Scientist: A lone methionine sits at a binding site on the universal stress protein from Burkholderia cepacia complex, with a nanobody's tyrosine lying against it.

The target is: MNIGTSPVQAVRAPQRVLIAVDGSEIALDALRTGLTFSRADTEFRAIYVVDPPPMLGDFVLGGALEEALIGEGNHVLQGATAILEGTARHAQSQLIHADRTGADVSHLIVRDALEWNADMIVMGTHGRRGVTGWLVGSVAGRVARITKTPVLLVHASRA

The starting nanobody is: QVQLVESGGGSVQAGGSLRLSCVASGDTFGIFFMGWFRQAPGKEREGVAALTITYGKPYYADSVKGRFTVSLDNAKNTVYLQMNSLKPEDTALYYCAALIRHHYGGQRREIKIYWGQGTQVTVSA

Co-folded model of the target and the binder:
């Protein structure tokens, strides 16, 4: 018996998986798919990018909208981390704020993956690839184009 | 593809009460915020009261705090505005709005706003 001299490492399995969630079922399906590629010691980071509130001009409801967007983001992250922790994975979460002056959602996701040293980014996408440009125009498609980190895109099943 | 239908408007004397309803129908998945706005003649549309769908946390304009109450019936996809102690300055066309968040896989990543047609509230002195 040769114990403790060489820990088993899954050379192909990612160690740090970033999951970008948005409250959709396809994002949760992507999370579950990412779990199938993971080990028990894989670290997960769930992120949600909070969009800036729309320009309605009402400061009372403008503040309410910002609170609502943050709250929905935290609720979505709680659901994602509950799934991960239910499988005994190491999980953390982070709410990331988009602003009107800075990088768009896709760049914020890629930046967070880089800063956290993610080995893989997991996202949901809907629809099939086509000439309509869903991949070109979508957040998930833009992430896949701009990052050097491996990206797992999970497509929605047909209705 | 969300339709919002307001009801409950009308004429009332100052000090009176009205209850507005807004029923959301169609593709309501993703609605996270619903609220009431109003527009008086010659004025900009202003927010009146709103709530988050997930928490039910209410928000109010200062001008209506203590007089108006917003509430939600999730089973009926309906938001209500109870308006008490009405004043002539509350006279306006009242709109329901619903905000839907786009998913990462979609082409659009901004929040989409759906508006009702409005219901008139008239408060006479």
């Amino acid at each position: 018996m040769n114990i403790g001299t060489s820990p088993v490492q899954a050379v192909r399995a990612p160690q740090r998986v970033l999951i970008a969630v948005d409250g959709s079922e396809i994002a949760l399906d992507a999370l579950r798919t990412g779990l199938t590629f993971s080990r028990a010691d894989t670290e997960f980071r769930a992120i949600y990018v909070v969009d800036p509130p729309p320009m309605l001009g009402d400061f009372v409801l403008g503040g309410a909208l910002e609170e609502a967007l943050i709250g929905e983001g935290n609720h979505v992250l709680q659901g994602a981390t509950a799934i991960l922790e239910g499988t005994a994975r190491h999980a953390q979460s982070q709410l990331i704020h988009a602003d009107r002056t800075g990088a768009d959602v896709s760049h914020l996701i890629v930046r967070d993956a880089l800063e956290w040293n993610a080995d893989m980014i997991v996202m949901g996408t809907h629809g099939r690839r086509g000439v309509t440009g869903w991949l070109v125009g979508s957040v998930a498609g833009r992430v896949a184009r701009i990052t050097k980190t491996p990206v797992l895109l999970v497509h929605a099943s047909r209705a | 593809q969300v339709q919002l239908v307001e009801s409950g408007g009308g004429s009332v004397q100052a000090g009176g009460s009205l209850r507005l309803s807004c029923v959301a129908s169609g593709d309501t998945f993703g609605i996270f915020f619903m609220g009431w706005f109003r527009q008086a003649p010659g004025k900009e549309r202003e927010g009146v009261a709103a709530l988050t769908i997930t928490y039910g946390k209410p928000y109010y304009a200062d001008s209506v705090k203590g007089r108006f109450t917003v509430s939600l019936d999730n089973a009926k996809n309906t938001v209500y505005l109870q308006m008490n102690s009405l004043k002539p300055e509350d006279t306006a066309l009242y709109y329901c709005a619903a905000l839907i968040r786009h998913h990462y896989g979609g082409q659009r990543r901004e929040i989409k706003i759906y508006w009702g047609q409005g219901t008139q509230v008239t408060v006479s002195a």

Colleague: The structures and binding changes here are computed from modelled interfaces, not measured. Numbering is sequential along each chain, with no antibody scheme.

Scientist: Take Y104R with R109K, in the binder's CDR3. Y104 fills a pocket including target V21, M123 and V139, hydrogen-bonding to its backbone, while R109 pairs with target D51. Which way would binding move?

Colleague: Downward, the prediction says, and no reliable pose emerges. Arginine probably suits that largely hydrophobic pocket poorly, though the shorter lysine may also contribute.

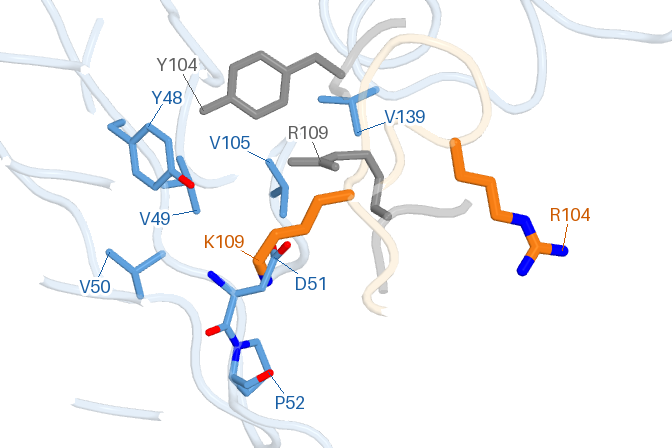
Y104R and R109K on the earlier pose, with old side chains gray, new ones orange, and target residues including D51, V105 and V139 blue. The close-ups each come from a single predicted structure, whose polar contacts are dashed; the text counts only contacts that most of the models share.

Scientist: In CDR2, Y55 hydrogen-bonds to the backbone of target E72, and Y59 rests on target A64 and E67. Would a Y55L, Y59S variant lose grip?

Colleague: Yes, its predicted grip loosens. Its placement is uncertain, but removing both rings plausibly costs a hydrogen bond and coverage of the target's helix.

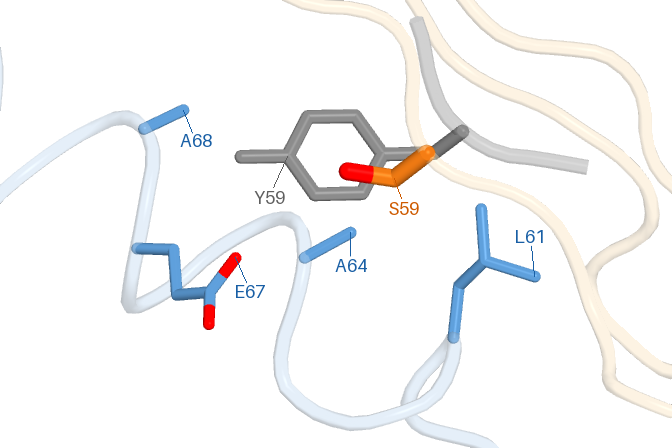
Y59S beside target L61, A64, E67 and A68.

Scientist: F33 in CDR1 contacts target L65 and A68, and G106 in CDR3 grazes target G137 through V139. Is F33L with G106F harmful or helpful?

Colleague: Harmful, by prediction. There is no dependable pose, but a ring may not fit where glycine passes the target.

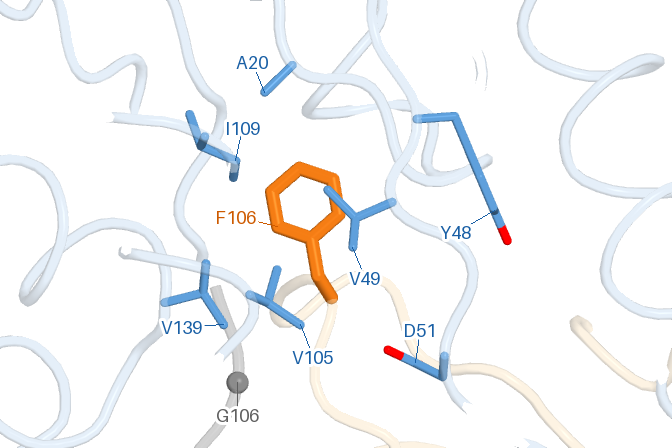
G106F on the earlier pose, near target Y48, V49, V105 and V139.

Scientist: What's the verdict on G106F with R108D? That replaces the same glycine and a CDR3 arginine with no steady target contact.

Colleague: Unfavourable, with weaker predicted binding and an unresolved pose. G106F is common to both of these losses, making it the suspect, though it never appears alone.

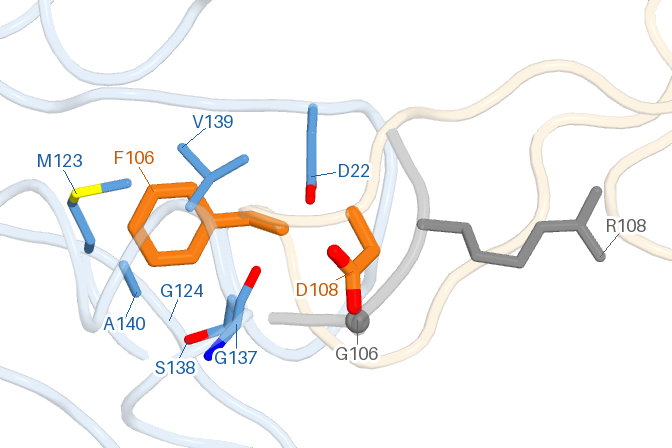
G106F and R108D on the earlier pose, near target G137, S138 and V139.

Scientist: Suppose the running best, still the start, acquires T54R, H103P and I111V. T54 in CDR2 skims target E72 and H75. In CDR3, H103 touches target D22 and S24, and I111 touches target P54 and L69. Where would binding go?

Colleague: Upward, in the model, so all three carry forward. R54 forms a salt bridge with target E72 and a hydrogen bond with H75, P103 meets target H126, and V111 meets target P53. Arginine's reach and charge plausibly suit that glutamate, but this variant cannot divide the credit.

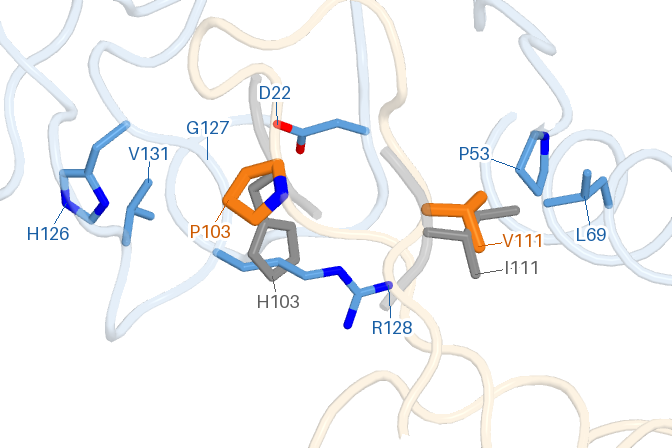
H103P and I111V with target D22, P53, L69 and H126.

Scientist: Would reverting with P103H, giving up the proline against target H126, loosen the grip?

Colleague: Yes, it is predicted to loosen. Histidine touches target D22, S24 and G127, but binder R101 loses its hydrogen bond to the target's D22 backbone. This isolates proline as the better residue here, perhaps because it restricts the loop to a suitable shape.

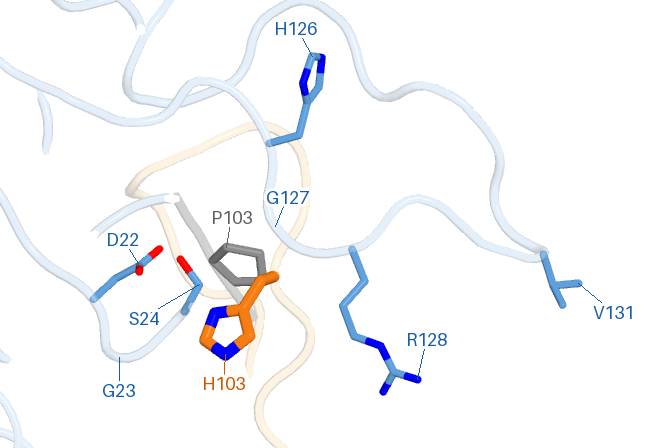
P103H beside target D22, S24, H126 and G127.

Scientist: Is A50Y with Y104F helpful or harmful? A50 in CDR2 only brushes target L61, while Y104 occupies the pocket and hydrogen-bonds to the target's V21 backbone.

Colleague: Apparently harmful, as computed, with no trustworthy pose. Phenylalanine lacks the hydroxyl for that bond, and tyrosine at binder position 50 may crowd the interface. Either could be responsible.

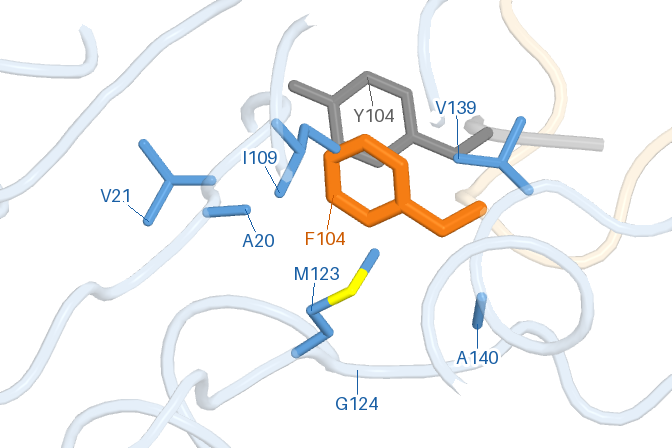
Y104F among target A20, V21, M123 and V139.

Scientist: What's the verdict on F33P, Y59L and Y104P together? The first two old rings cover the target's helix around A64, and the third fills the pocket.

Colleague: Very unfavourable: predicted binding is far weaker. The pose is undetermined, but losing three rings probably strips packing from both patches, and the prolines may distort the binder's loops.

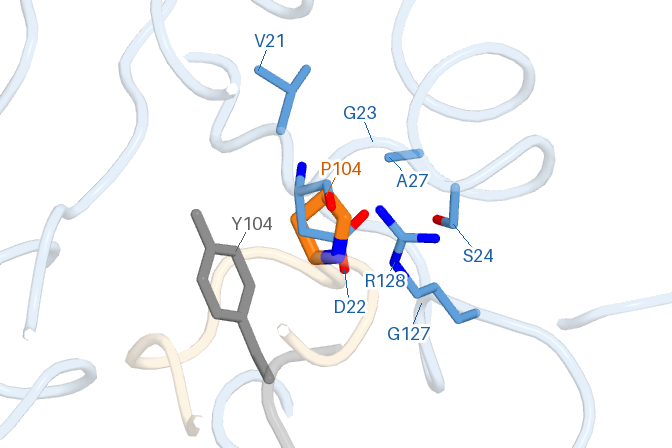
Y104P on the earlier pose, near target V21, D22, G23 and S24.

Scientist: D27 in CDR1 has a salt bridge to target R129, and binder R108 still has no steady partner. With D27E and R108K, which way would binding move?

Colleague: Probably nowhere; the prediction stays about flat, and neither is kept. Neither new residue holds a target contact, which suggests that the lost salt bridge contributes little.

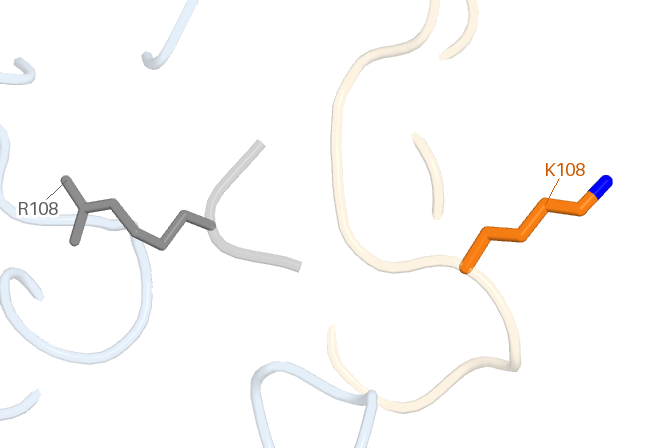
R108K with the old binder laid onto the new pose, and no target residue close enough to draw.

Scientist: In CDR3, R101 hydrogen-bonds to target Y48 and the backbones of D22 and V49, while P103 leans on target H126. Would R101Y with P103Y lose grip?

Colleague: Yes, the expected grip is looser, and the model cannot place it confidently. Two bulky rings may disrupt both the arginine's bonds and the loop's shape.

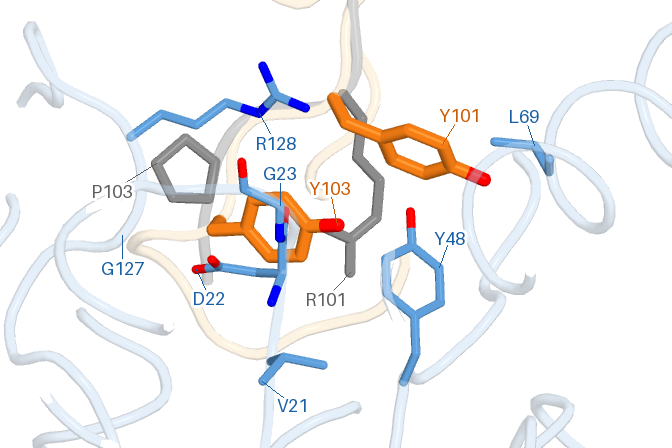
R101Y and P103Y on the earlier pose, near target D22, Y48, L69 and R128.

Scientist: Is R54P with G106T harmful or helpful? Binder R54 engages target E72 and H75, and G106 lightly touches target S138 and V139.

Colleague: Severely harmful, by prediction. No firm pose results, but proline cannot keep the salt bridge, and threonine may crowd a spot suited to glycine.

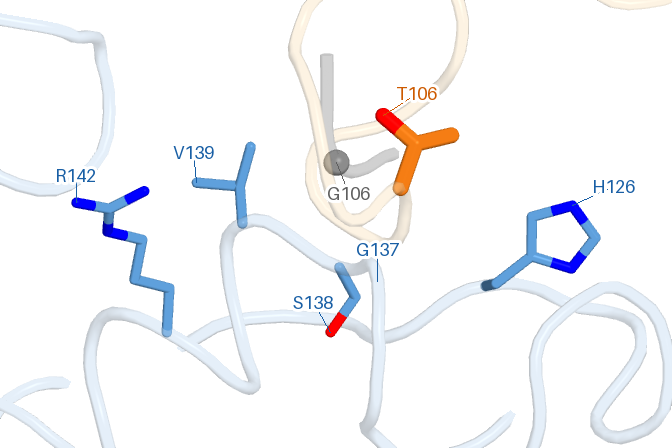
G106T beside target H126, G137, S138 and V139.

Scientist: What's the verdict on F32I alone? That CDR1 ring lies against target L65, A68 and L69.

Colleague: Favourable: predicted binding improves, and this becomes the running best. I32 contacts target L69 and E72, and binder L99 picks up target P53, although some contacts elsewhere disappear. A smaller, branched side chain may fit this helix better, but the contacts alone don't explain the gain.

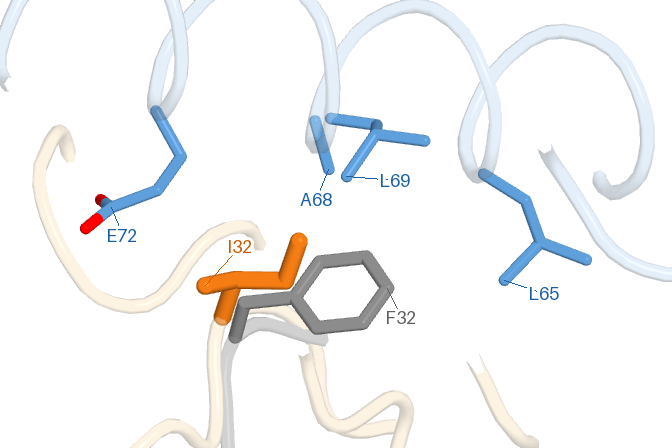
F32I against target L65, A68, L69 and E72.

Scientist: Suppose it then acquires F33L and Y59W. Binder F33 touches target A64, L65 and A68, while Y59 lies on target A64 and hydrogen-bonds to E67. Which direction does binding take?

Colleague: Downward, most likely, in the model. L33 loses target L65, and W59 trades target E67 for L61 and G62 as the pose shifts. The larger ring may push the binder out of register.

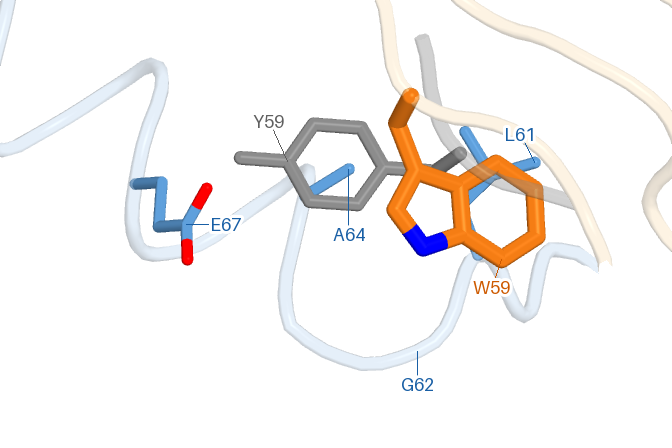
Y59W with target L61, G62, A64 and E67.

Scientist: Would Y59D with G105S lose grip? That changes the same tyrosine on target A64 and E67, plus a CDR3 glycine skirting target G124 through H126.

Colleague: Yes, its predicted grip loosens greatly. The pose shifts, D59 touches only target L61, and S105 just grazes target H126. Aspartate may be repelled by target E67, and serine may disturb the loop beside binder Y104; their effects aren't separated.

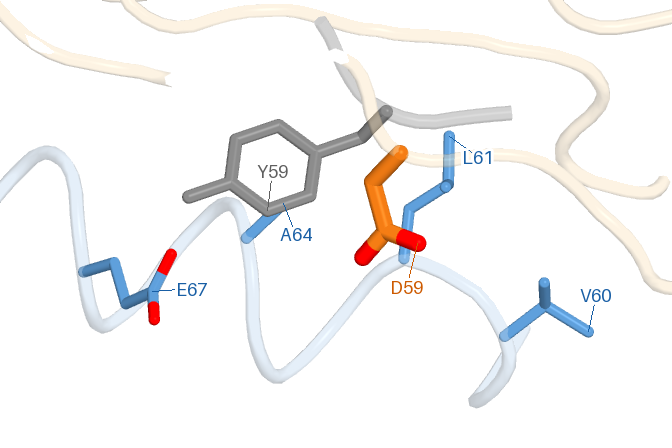
Y59D near target V60, L61, A64 and E67.

Scientist: Is F33L with L99F harmful or helpful? Binder F33 covers target A64, L65 and A68, and L99 in CDR3 touches target P53 and L65.

Colleague: Helpful, the model suggests, and both are kept. L33 retains the same partners and F99 sits on target L65, although binder R109 loses its salt bridge and Y59 its hydrogen bond. Since F33L also appears in two losing variants, the mutations may be complementary here, one shrinking as the other grows around target L65.

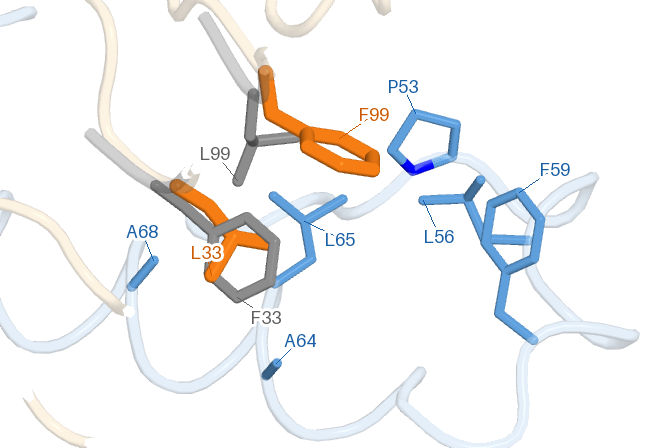
F33L and L99F around target P53, A64, L65 and A68.

Scientist: What's the verdict on I32V with R108D? Binder I32 now contacts target L65, A68, L69 and E72, and R108 has no stable contact.

Colleague: Favourable, with stronger computed binding, so both stay. V32 keeps those partners except target L65, and D108 only brushes target G137. Valine continues the trend toward smaller side chains at that position, but the contacts don't show which mutation helps.

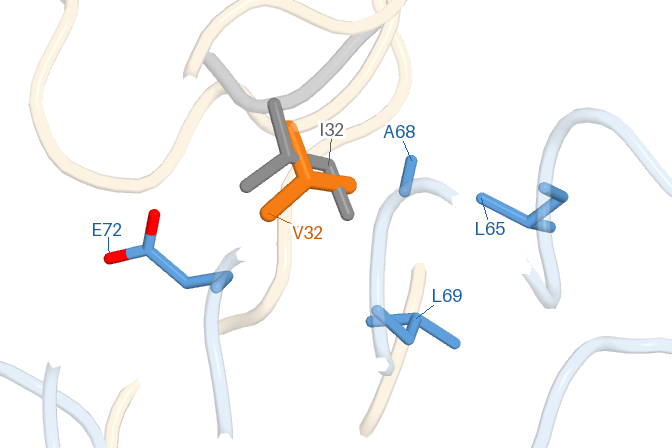
I32V against target L65, A68, L69 and E72.

Scientist: Which design is best overall?

Colleague: That one, predicted to bind far better than the start. It carries F32V, F33L, T54R, L99F, H103P, R108D and I111V.

Its sequence is: QVQLVESGGGSVQAGGSLRLSCVASGDTFGIVLMGWFRQAPGKEREGVAALTIRYGKPYYADSVKGRFTVSLDNAKNTVYLQMNSLKPEDTALYYCAAFIRHPYGGQDREVKIYWGQGTQVTVSA

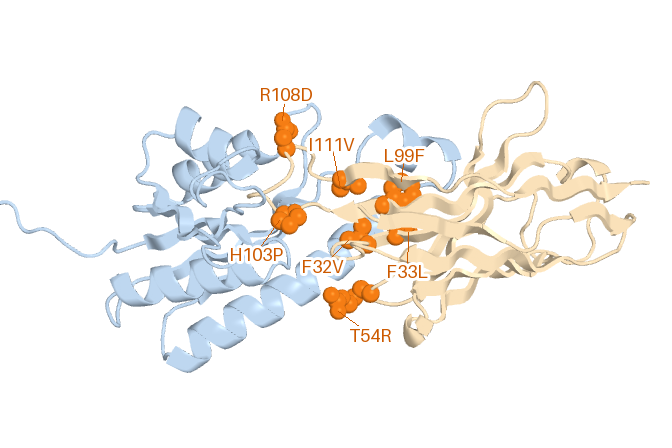
The final complex, with the target pale blue, the binder pale orange, and side chains that differ from the start as orange spheres.

Scientist: So what does this target want from a binder?

Colleague: The predictions favour holding both a pocket and a helix. At the pocket, they favour binder Y104, with a ring for the hydrophobic lining and a hydroxyl for the target's backbone. Around it, they favour proline at binder 103, glycines at 105 and 106, and R101 bonding to the backbone of target V49.

On the helix, they favour compact aliphatic side chains at binder 32, 33 and 111, with phenylalanine at 99, covering target L65, A68 and L69. At its polar edges, binder R54 pairs with target E72 and H75, and binder Y59 lies over target A64 and E67.

They disfavour variants that replace Y104 or Y59, enlarge those glycines, or remove R54 or R101. Those warnings come from combined mutations; only the preferences for proline over histidine at 103 and isoleucine over phenylalanine at 32 rest on single changes.